The target is copper-zinc superoxide dismutase, the enzyme that converts superoxide into oxygen and hydrogen peroxide. The site is a patch of strands and loops that includes both ends of its chain and mixes nonpolar, polar and charged residues with several glycines.

Target sequence: MVKAVAVVRGDSNVKGTVTFEQTSESSPTSISWDITGHDANAERGMHIHQFGDNTNGCTSAGPHFNPFGKQHGAPEDDERHVGDLGNFKTDGQGNAKGSVEDKHIKLIGEQSVLGRTIVIHAGTDDLGKGGTEESKKTGNAGPRPACGVIGIAS

The starting design is a helical minibinder of 92 residues: GFAEFKAFVNSVKEPSKEDMRKAYRMMRAFYDEFVREGGHIDEEMYRQAVEAQEMYYDFMDKVEEANAEDPEEARARRKARKKARKAARKSG

Backbone model:
């Protein structure tokens, strides 16, 4: 059993936590979020990016974590980046709480996301279906108002 | 290792962006070791990783405070963030 947390913040009103839990390398990872300060009644992109480097805010986190060299997709697609968590929904006050289980994101093993960055995007992830090359790289999710390094928790 | 990371973070009173990059590299080294052990580490190493992560977040807040227009507000924000991280770790 490994537990992890990312405390997301940035030069914006978007903030909160994303919590991870994995029993074993072969188990899906349980992921939960509690985000505030985003746009109301929206869907917004959330992805794990390659680097835990935040020396230039969320920009220094780099591209989506993509150790297998795939194209960007929806979480349910076989063709996706490891970091591709798609969209989360916000309520009428710009708050979001939710959870998902994911079989690609791992805390245990060679492709562990520990020490990498989860990024909350300003826009909606088109899930690789936007019809452009950018769609296959980023989902056109746009700027990065908040991010946090994924670290081991007790 | 952890002792070196702790000594570095504690020695820096007004950390720069360059200090932040060094702290990140040390933190990355913790997670590289965890990955090499296949996610199987003893209780002491696990406890050290938890402490190191908290120190890393607090260090990031100190960098922000050192560059803030209103240092008292930034200090209050750092304290509030530290409390929130402590609560999140308990519930996670």
């Amino acid at each position: 059993m490994v537990k992890a947390v990312a405390v997301v913040r940035g030069d914006s009103n978007v903030k909160g936590t994303v919590t991870f839990e994995q029993t074993s390398e072969s188990s899906p990872t349980s992921i939960s979020w509690d985000i505030t300060g985003h746009d109301a009644n929206a869907e917004r992109g959330m992805h794990i990016h390659q680097f835990g480097d935040n020396t230039n805010g969320c920009t220094s986190a780099g591209p989506h974590f993509n150790p297998f060299g795939k194209q960007h997709g929806a979480p349910e697609d076989d063709e996706r980046h490891v970091g591709d968590l798609g969209n989360f929904k916000t309520d009428g006050q710009g708050n979001a709480k939710g959870s998902v289980e994911d079989k690609h994101i791992k805390l245990i093993g060679e492709q562990s996301v520990l020490g990498r960055t989860i990024v909350i995007h300003a826009g909606t992830d088109d899930l690789g279906k936007g019809g452009t090359e950018e769609s296959k790289k980023t989902g056109n999710a746009g700027p990065r108002p908040a991010c946090g390094v994924i670290g081991i928790a007790s | 290792g952890f002792a070196e990371f702790k000594a570095f973070v504690n020695s820096v009173k007004e950390p720069s962006k360059e200090d932040m990059r060094k702290a990140y590299r040390m933190m990355r080294a913790f997670y590289d070791e965890f990955v090499r052990e296949g996610g199987h580490i003893d209780e002491e190493m696990y406890r050290q990783a938890v402490e190191a992560q908290e120190m890393y977040y607090d260090f990031m807040d100190k960098v922000e405070e050192a560059n803030a227009e209103d240092p008292e507000e930034a200090r209050a924000r750092r304290k509030a963030r530290k409390k929130a991280r402590k609560a999140a770790r308990k519930s996670g």

All structures here are modelled, and every effect on binding is an estimate that no experiment has checked. Each step makes a mutation or two in the reference, meaning the best design so far, and is judged against it. The first reference is the starting design, which has no reliably predicted position on the target.

## Step 1: Gly39 and Ala88

What happens when the binder's Gly39 to Asn, in a loop, is paired with Ala88 to Met, in helix 4, neither original residue having an established target contact?

The pair is expected to hurt. The mutant also lacks a dependable placement, so contacts cannot explain the result.

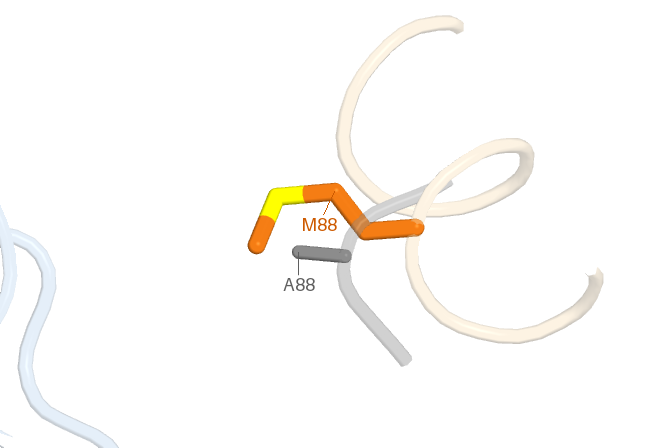
Ala88 to Met, with the old binder laid onto the new pose, the old side chain gray and the new one orange; target residues, blue in close-ups, are too distant to appear here. The close-ups each come from a single predicted structure, whose polar contacts are dashed; the description keeps to bonds found in a majority of the models.

## Step 2: Tyr31 and Tyr46

How does the binder respond to Tyr31 to Glu in helix 2 and Tyr46 to Asp in helix 3, when neither ring has a known partner?

The modelled interaction gets weaker, and the pose stays uncertain. Trading aromatic rings for acids may remove useful packing surface, though the two effects cannot be separated.

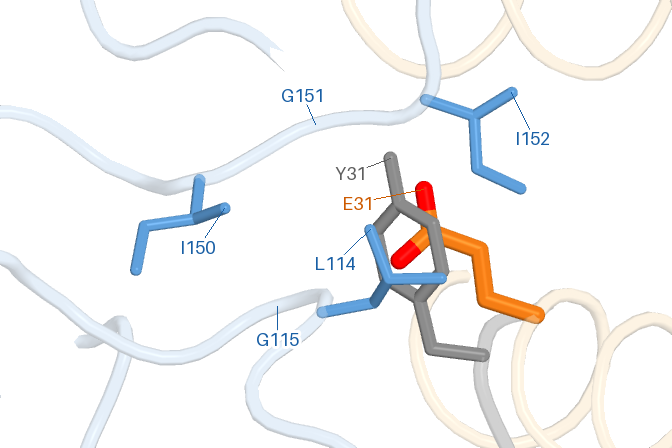
Tyr31 to Glu, with target Leu114, Gly115 and Ile150 through Ile152.

## Step 3: Phe34 and Tyr56

What about Phe34 to Pro in the binder's helix 2 with Tyr56 to Thr in helix 3, both at positions whose contacts are undefined?

This combination is expected to hurt, and no clear binding mode emerges. Proline can disrupt a helix and threonine offers much less surface than tyrosine, so either could contribute.

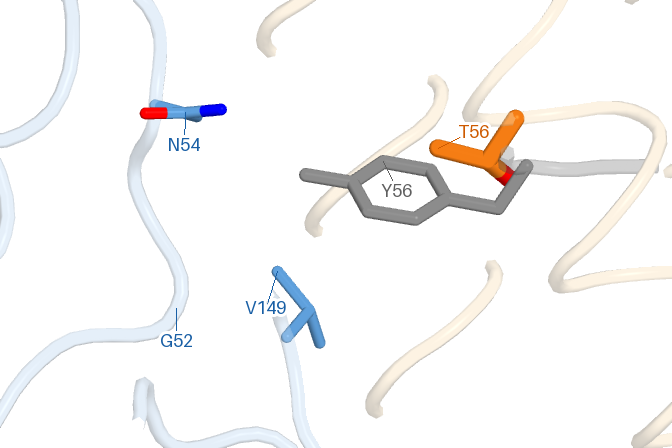
Tyr56 to Thr, with target Gly52, Asn54 and Val149.

## Step 4: Tyr31

With the binder's Tyr31 still lacking an assigned contact, what does Tyr31 to Lys do alone?

It weakens the modelled interaction and leaves the placement unresolved. Both charges have now fared poorly here, which hints that the ring is useful, although glutamate is tested only in a pair.

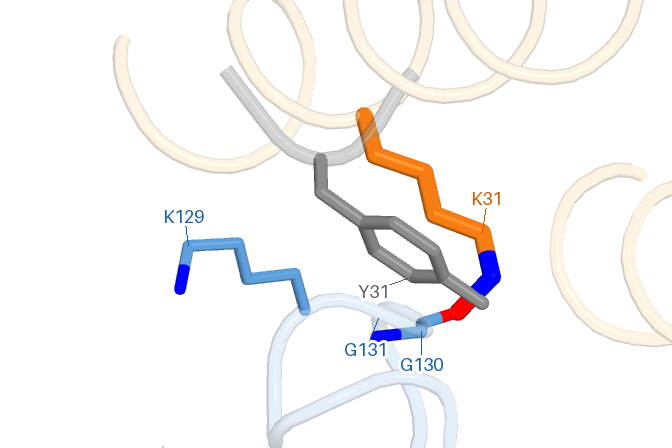
Tyr31 to Lys, with the old binder laid onto the new pose and target Lys129, Gly130 and Gly131 shown.

## Step 5: Arg81

Does Arg81 to Lys matter, at a position in the binder's helix 4 with no identified partner?

Yes, it is expected to hurt, even though the positive charge stays. Neither version docks convincingly, so the reason is unclear.

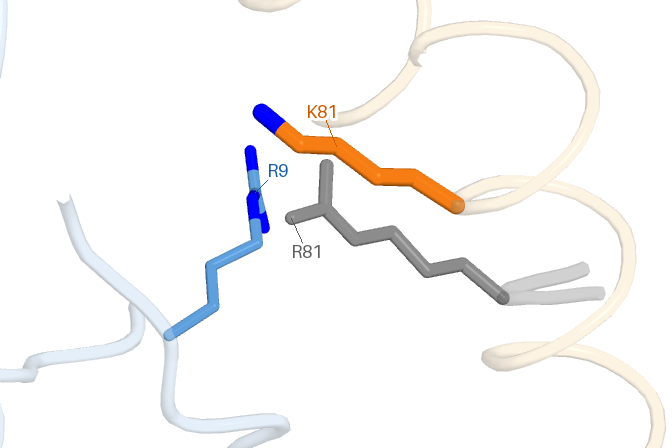
Arg81 to Lys, beside target Arg9.

## Step 6: Met60

What comes of Met60 to Leu in the binder's helix 3, where the methionine's contacts are unknown?

The modelled interaction is essentially unchanged, and the pose remains in doubt. Both side chains are nonpolar and similar in size, which may explain the tie. The reference keeps methionine.

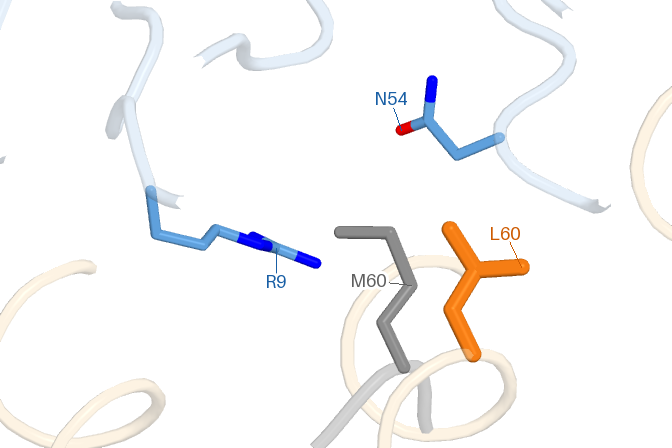
Met60 to Leu, with target Arg9 and Asn54.

## Step 7: Arg21 and Ala49

How do Arg21 to Ile in the binder's helix 2 and Ala49 to Gln in helix 3 fare, with no contacts settled for either position?

Together they make the modelled interaction weaker. One removes a charge and the other adds polar bulk, but without a trustworthy pose neither can be singled out.

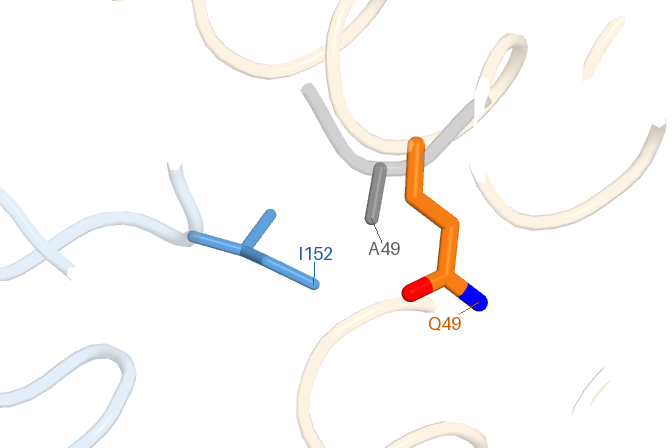
Ala49 to Gln, beside target Ile152.

## Step 8: Asp42

What is the effect of Asp42 to Asn, which neutralizes a binder loop residue with no known target neighbour?

The mutation is expected to hurt, for no visible reason, since the binder still has no definite placement. The starting design remains the reference.

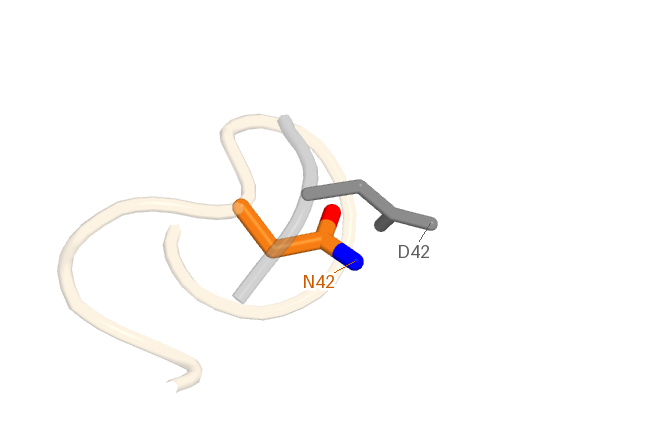
Asp42 to Asn, with the old binder laid onto the new pose and no target residue near enough to draw.

## Step 9: His40

In the same binder loop, what does His40 to Ser do, given that the histidine's contacts are also undetermined?

The modelled interaction gets much stronger, and this design becomes the reference. The binder now has a defined pose, in which Ser40 only grazes target Met1, Val2 and Ile108. Such light contact is unlikely to supply the whole gain. More plausibly, the smaller residue lets the loop fit beside the target so that the helices can settle.

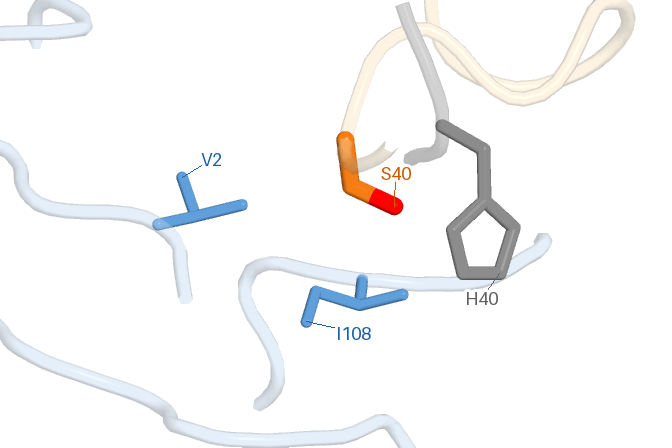
His40 to Ser, with target Val2 and Ile108.

## Step 10: Val35 and Tyr56

Binder Val35 rests on target Gly109, while binder Tyr56 lies against target Val149 and hydrogen bonds to the backbone of Gly52. What follows from Val35 to Ala with Tyr56 to Trp?

The pair is expected to hurt badly, and the pose becomes unreliable again. Alanine has less reach than valine, while tryptophan is bulkier than tyrosine and lacks its hydroxyl. Either change might unseat the binder.

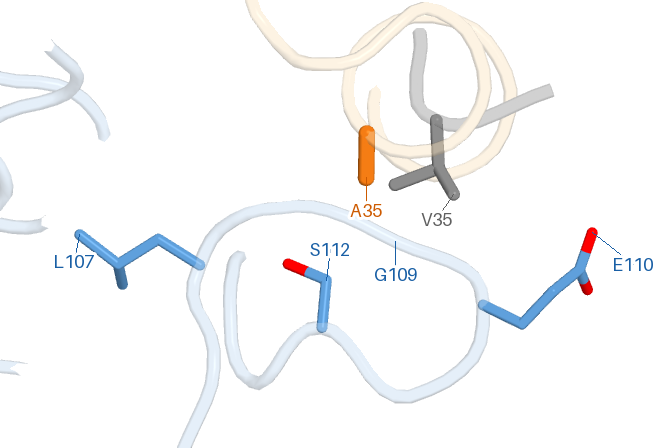
Val35 to Ala, with target Leu107, Gly109, Glu110 and Ser112.

## Step 11: Gln53

Gln53, in the binder's helix 3, sits against target Gly151. How does Gln53 to Glu compare?

The modelled interaction becomes far weaker, with no dependable pose left. Since the shape hardly changes, the likely problem is a negative charge pressed against an uncharged stretch of target, where little can compensate for its loss of water.

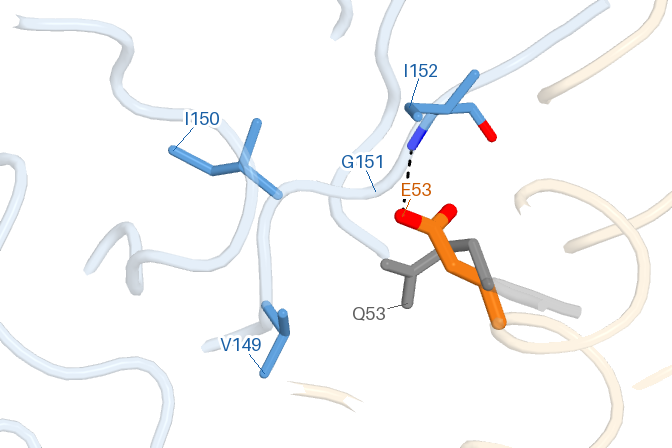
Gln53 to Glu, with target Val149 through Ile152.

## Step 12: Val50

Binder Val50, a turn away, touches target Ile152, Ala153 and Ser154. What does Val50 to Thr change?

It is expected to hurt a great deal, and the binder loses its defined position. Threonine keeps the branched shape but swaps a methyl group for a hydroxyl, which suggests that this contact needs to be nonpolar.

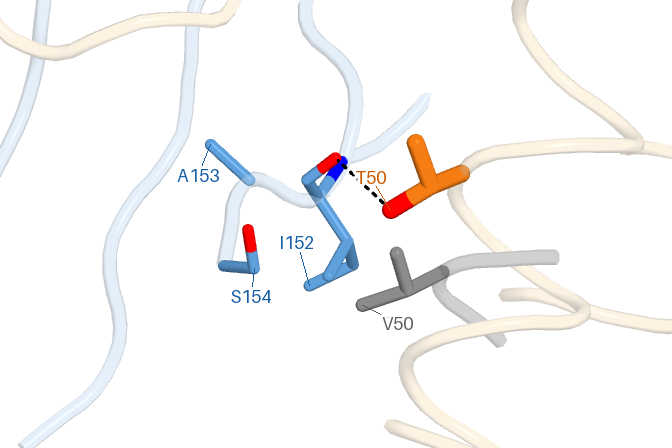
Val50 to Thr, with target Ile152, Ala153 and Ser154.

## Step 13: Arg89

Arg89, in the binder's helix 4, leans on target Ala153. What happens with Arg89 to Tyr?

The result is a much weaker modelled interaction. Tyr89 touches target Val5 instead, and binder Val35 picks up target Ser112. These contacts do not explain so large a drop, though a rigid ring may fit here less well than a flexible chain.

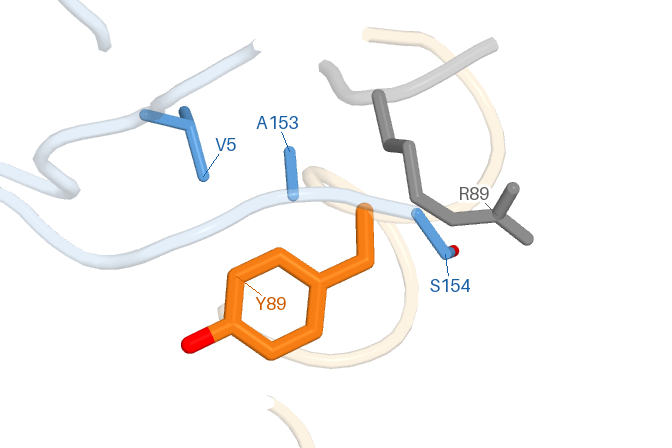
Arg89 to Tyr, with target Val5, Ala153 and Ser154.

## Step 14: Val63

Val63, in the binder's helix 3, makes no consistent contact with the target. What does Val63 to Tyr do?

It is expected to help, and it joins Ser40 in the reference. Tyr63 lies against target Asn54 and Thr55 and hydrogen bonds to the backbone of Thr55. Elsewhere, binder Lys17 meets target Thr55 and binder Arg81 meets target Val7, while binder Asp61 loses its salt bridge to target Arg9. The longer side chain with its polar tip probably suits a polar loop that valine cannot reach.

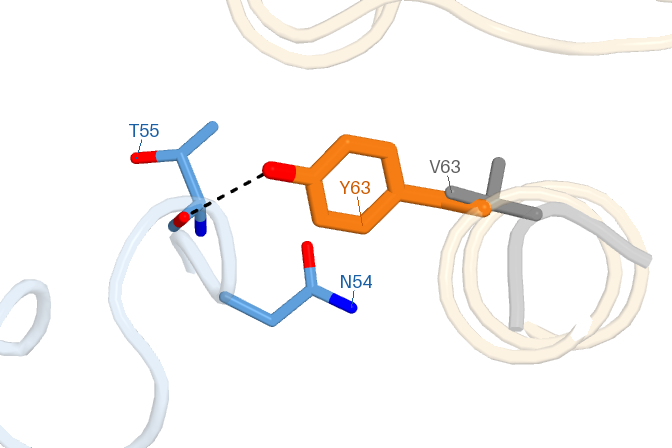
Val63 to Tyr, with target Asn54 and Thr55.

## Step 15: Ala49

Binder Ala49 is in contact with target Ile152. How does the design take Ala49 to Pro?

The modelled interaction weakens sharply, and the binder can no longer be placed reliably. Proline lacks the backbone hydrogen that helical bonding needs, so it probably distorts helix 3 where it meets the target.

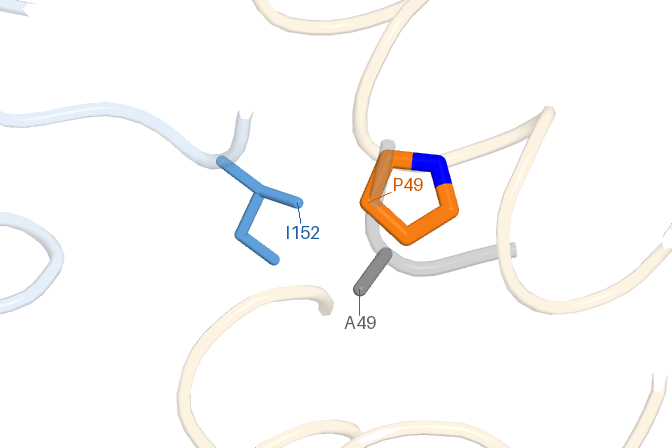
Ala49 to Pro, beside target Ile152.

## Step 16: Val35 and Arg89

Binder Val35 touches target Gly109, and binder Arg89 touches target Ala153. What comes of combining Val35 to Leu with Arg89 to Met?

The modelled interaction gets stronger, and both mutations enter the reference. Leu35 rests on target Ser112, while Met89 spans target Lys3, Val5 and Ala153. Binder Tyr24 gains a hydrogen bond to the backbone of target Gly52, and binder Gln53 and Tyr57 gain packing against target Ile152 and Val149, respectively. In exchange, binder Tyr24, Phe34 and Val50 lose their respective contacts with target Asp53, Leu114 and Ser154.

Flexible, nonpolar methionine plausibly suits valine, alanine and the hydrocarbon part of lysine. However, leucine's extra reach could also matter, so the credit belongs to the pair.

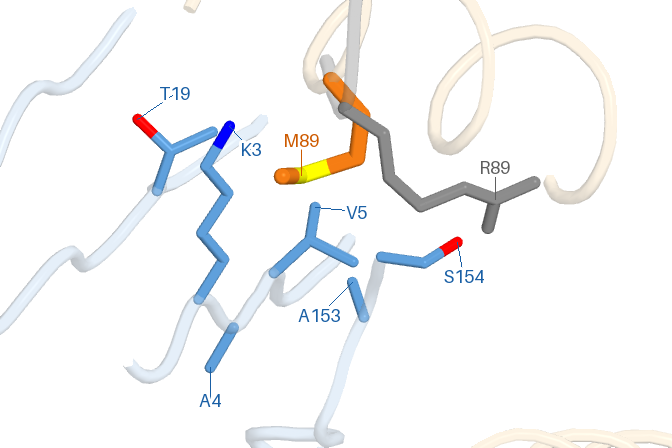
Arg89 to Met, with target residues including Lys3, Val5 and Ala153.

## Step 17: Tyr46 and Met89

Binder Tyr46 nestles against target Val2, Ile152 and Ala153 and hydrogen bonds to the backbones of Lys3 and Ala153. Binder Met89 covers target Lys3, Val5 and Ala153. What do Tyr46 to Met and Met89 to His do together?

They are expected to hurt severely. Met46 keeps only target Ile152, and His89 keeps Val5 and Ala153 but not Lys3. Binder Tyr24 gives up target Phe51 and its bond to Gly52 while regaining Asp53, and binder Met20 leaves target Thr55. Binder Val50 and Tyr56 regain target Ser154 and Val149, respectively.

Losing the tyrosine that links the two ends of the target chain is a plausible cause. Histidine may contribute too, since the other ring tried at position 89 also fares poorly.

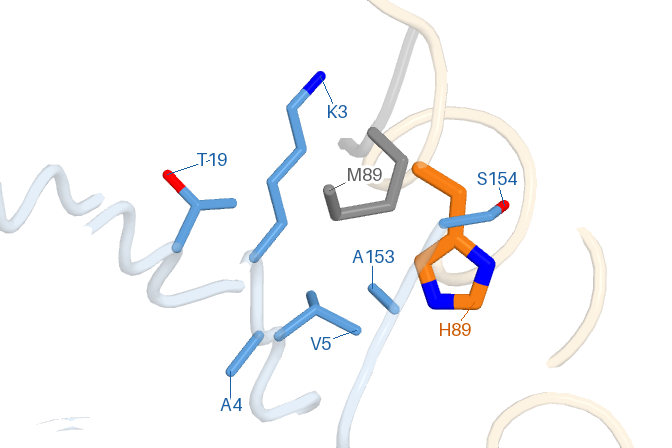
Met89 to His, with target residues including Lys3, Val5 and Ala153.

## Step 18: Tyr56

Binder Tyr56 hydrogen bonds to the backbone of target Gly52. What is the effect of Tyr56 to Phe?

The modelled interaction gets weaker, so the reference keeps tyrosine. Phe56 merely brushes target Gly52 and Val149, and the hydrogen bond is gone. Because only the hydroxyl is removed, that bond probably accounts for the difference.

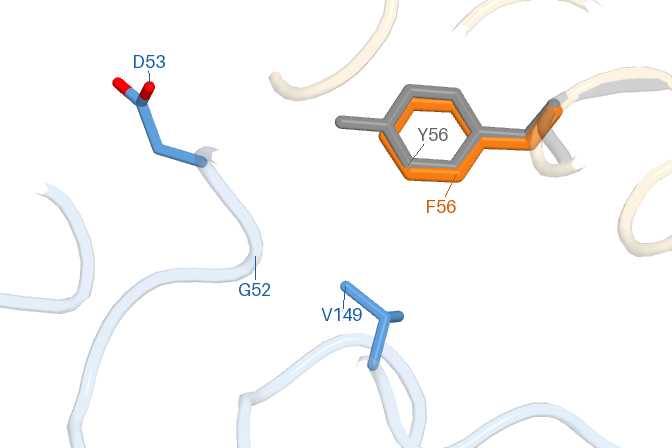
Tyr56 to Phe, with target Gly52, Asp53 and Val149.

## Which design comes out best?

The best design carries Val35 to Leu, His40 to Ser, Val63 to Tyr and Arg89 to Met. Its modelled interaction is far stronger than that of the starting design, and its interface is predicted with confidence.

Final sequence: GFAEFKAFVNSVKEPSKEDMRKAYRMMRAFYDEFLREGGSIDEEMYRQAVEAQEMYYDFMDKYEEANAEDPEEARARRKARKKARKAAMKSG

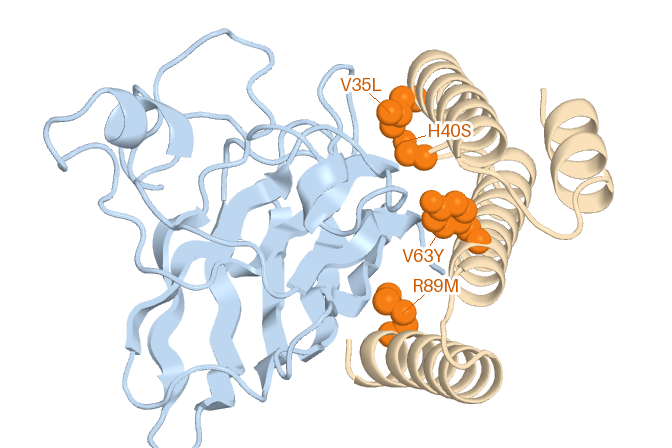
The whole final complex, with the target pale blue, the binder pale orange and the side chains that differ from the start as orange spheres.

## What does this target want from a binder?

The predictions favor an uncharged, closely fitting surface over target Val149 through Ala153. Binder Tyr31, Phe34, Tyr46, Ala49, Val50 and Gln53 gather around target Ile152. Here position 50 appears to need a nonpolar side chain, position 53 a neutral one, and position 49 a residue compatible with a helix.

They also favor tyrosines that hydrogen bond to the target's backbone, as at binder positions 24, 31, 46, 56, 57 and 63, with the most direct evidence at 56 and 63. Around this core, the preferred choices are a small serine at 40 and, as a pair, nonpolar leucine at 35 and methionine at 89.

The modelled results argue against adding charge or polarity to the core, putting proline in a contacting helix, placing a ring at position 40 or 89, and removing a tyrosine hydroxyl that reaches the target's backbone.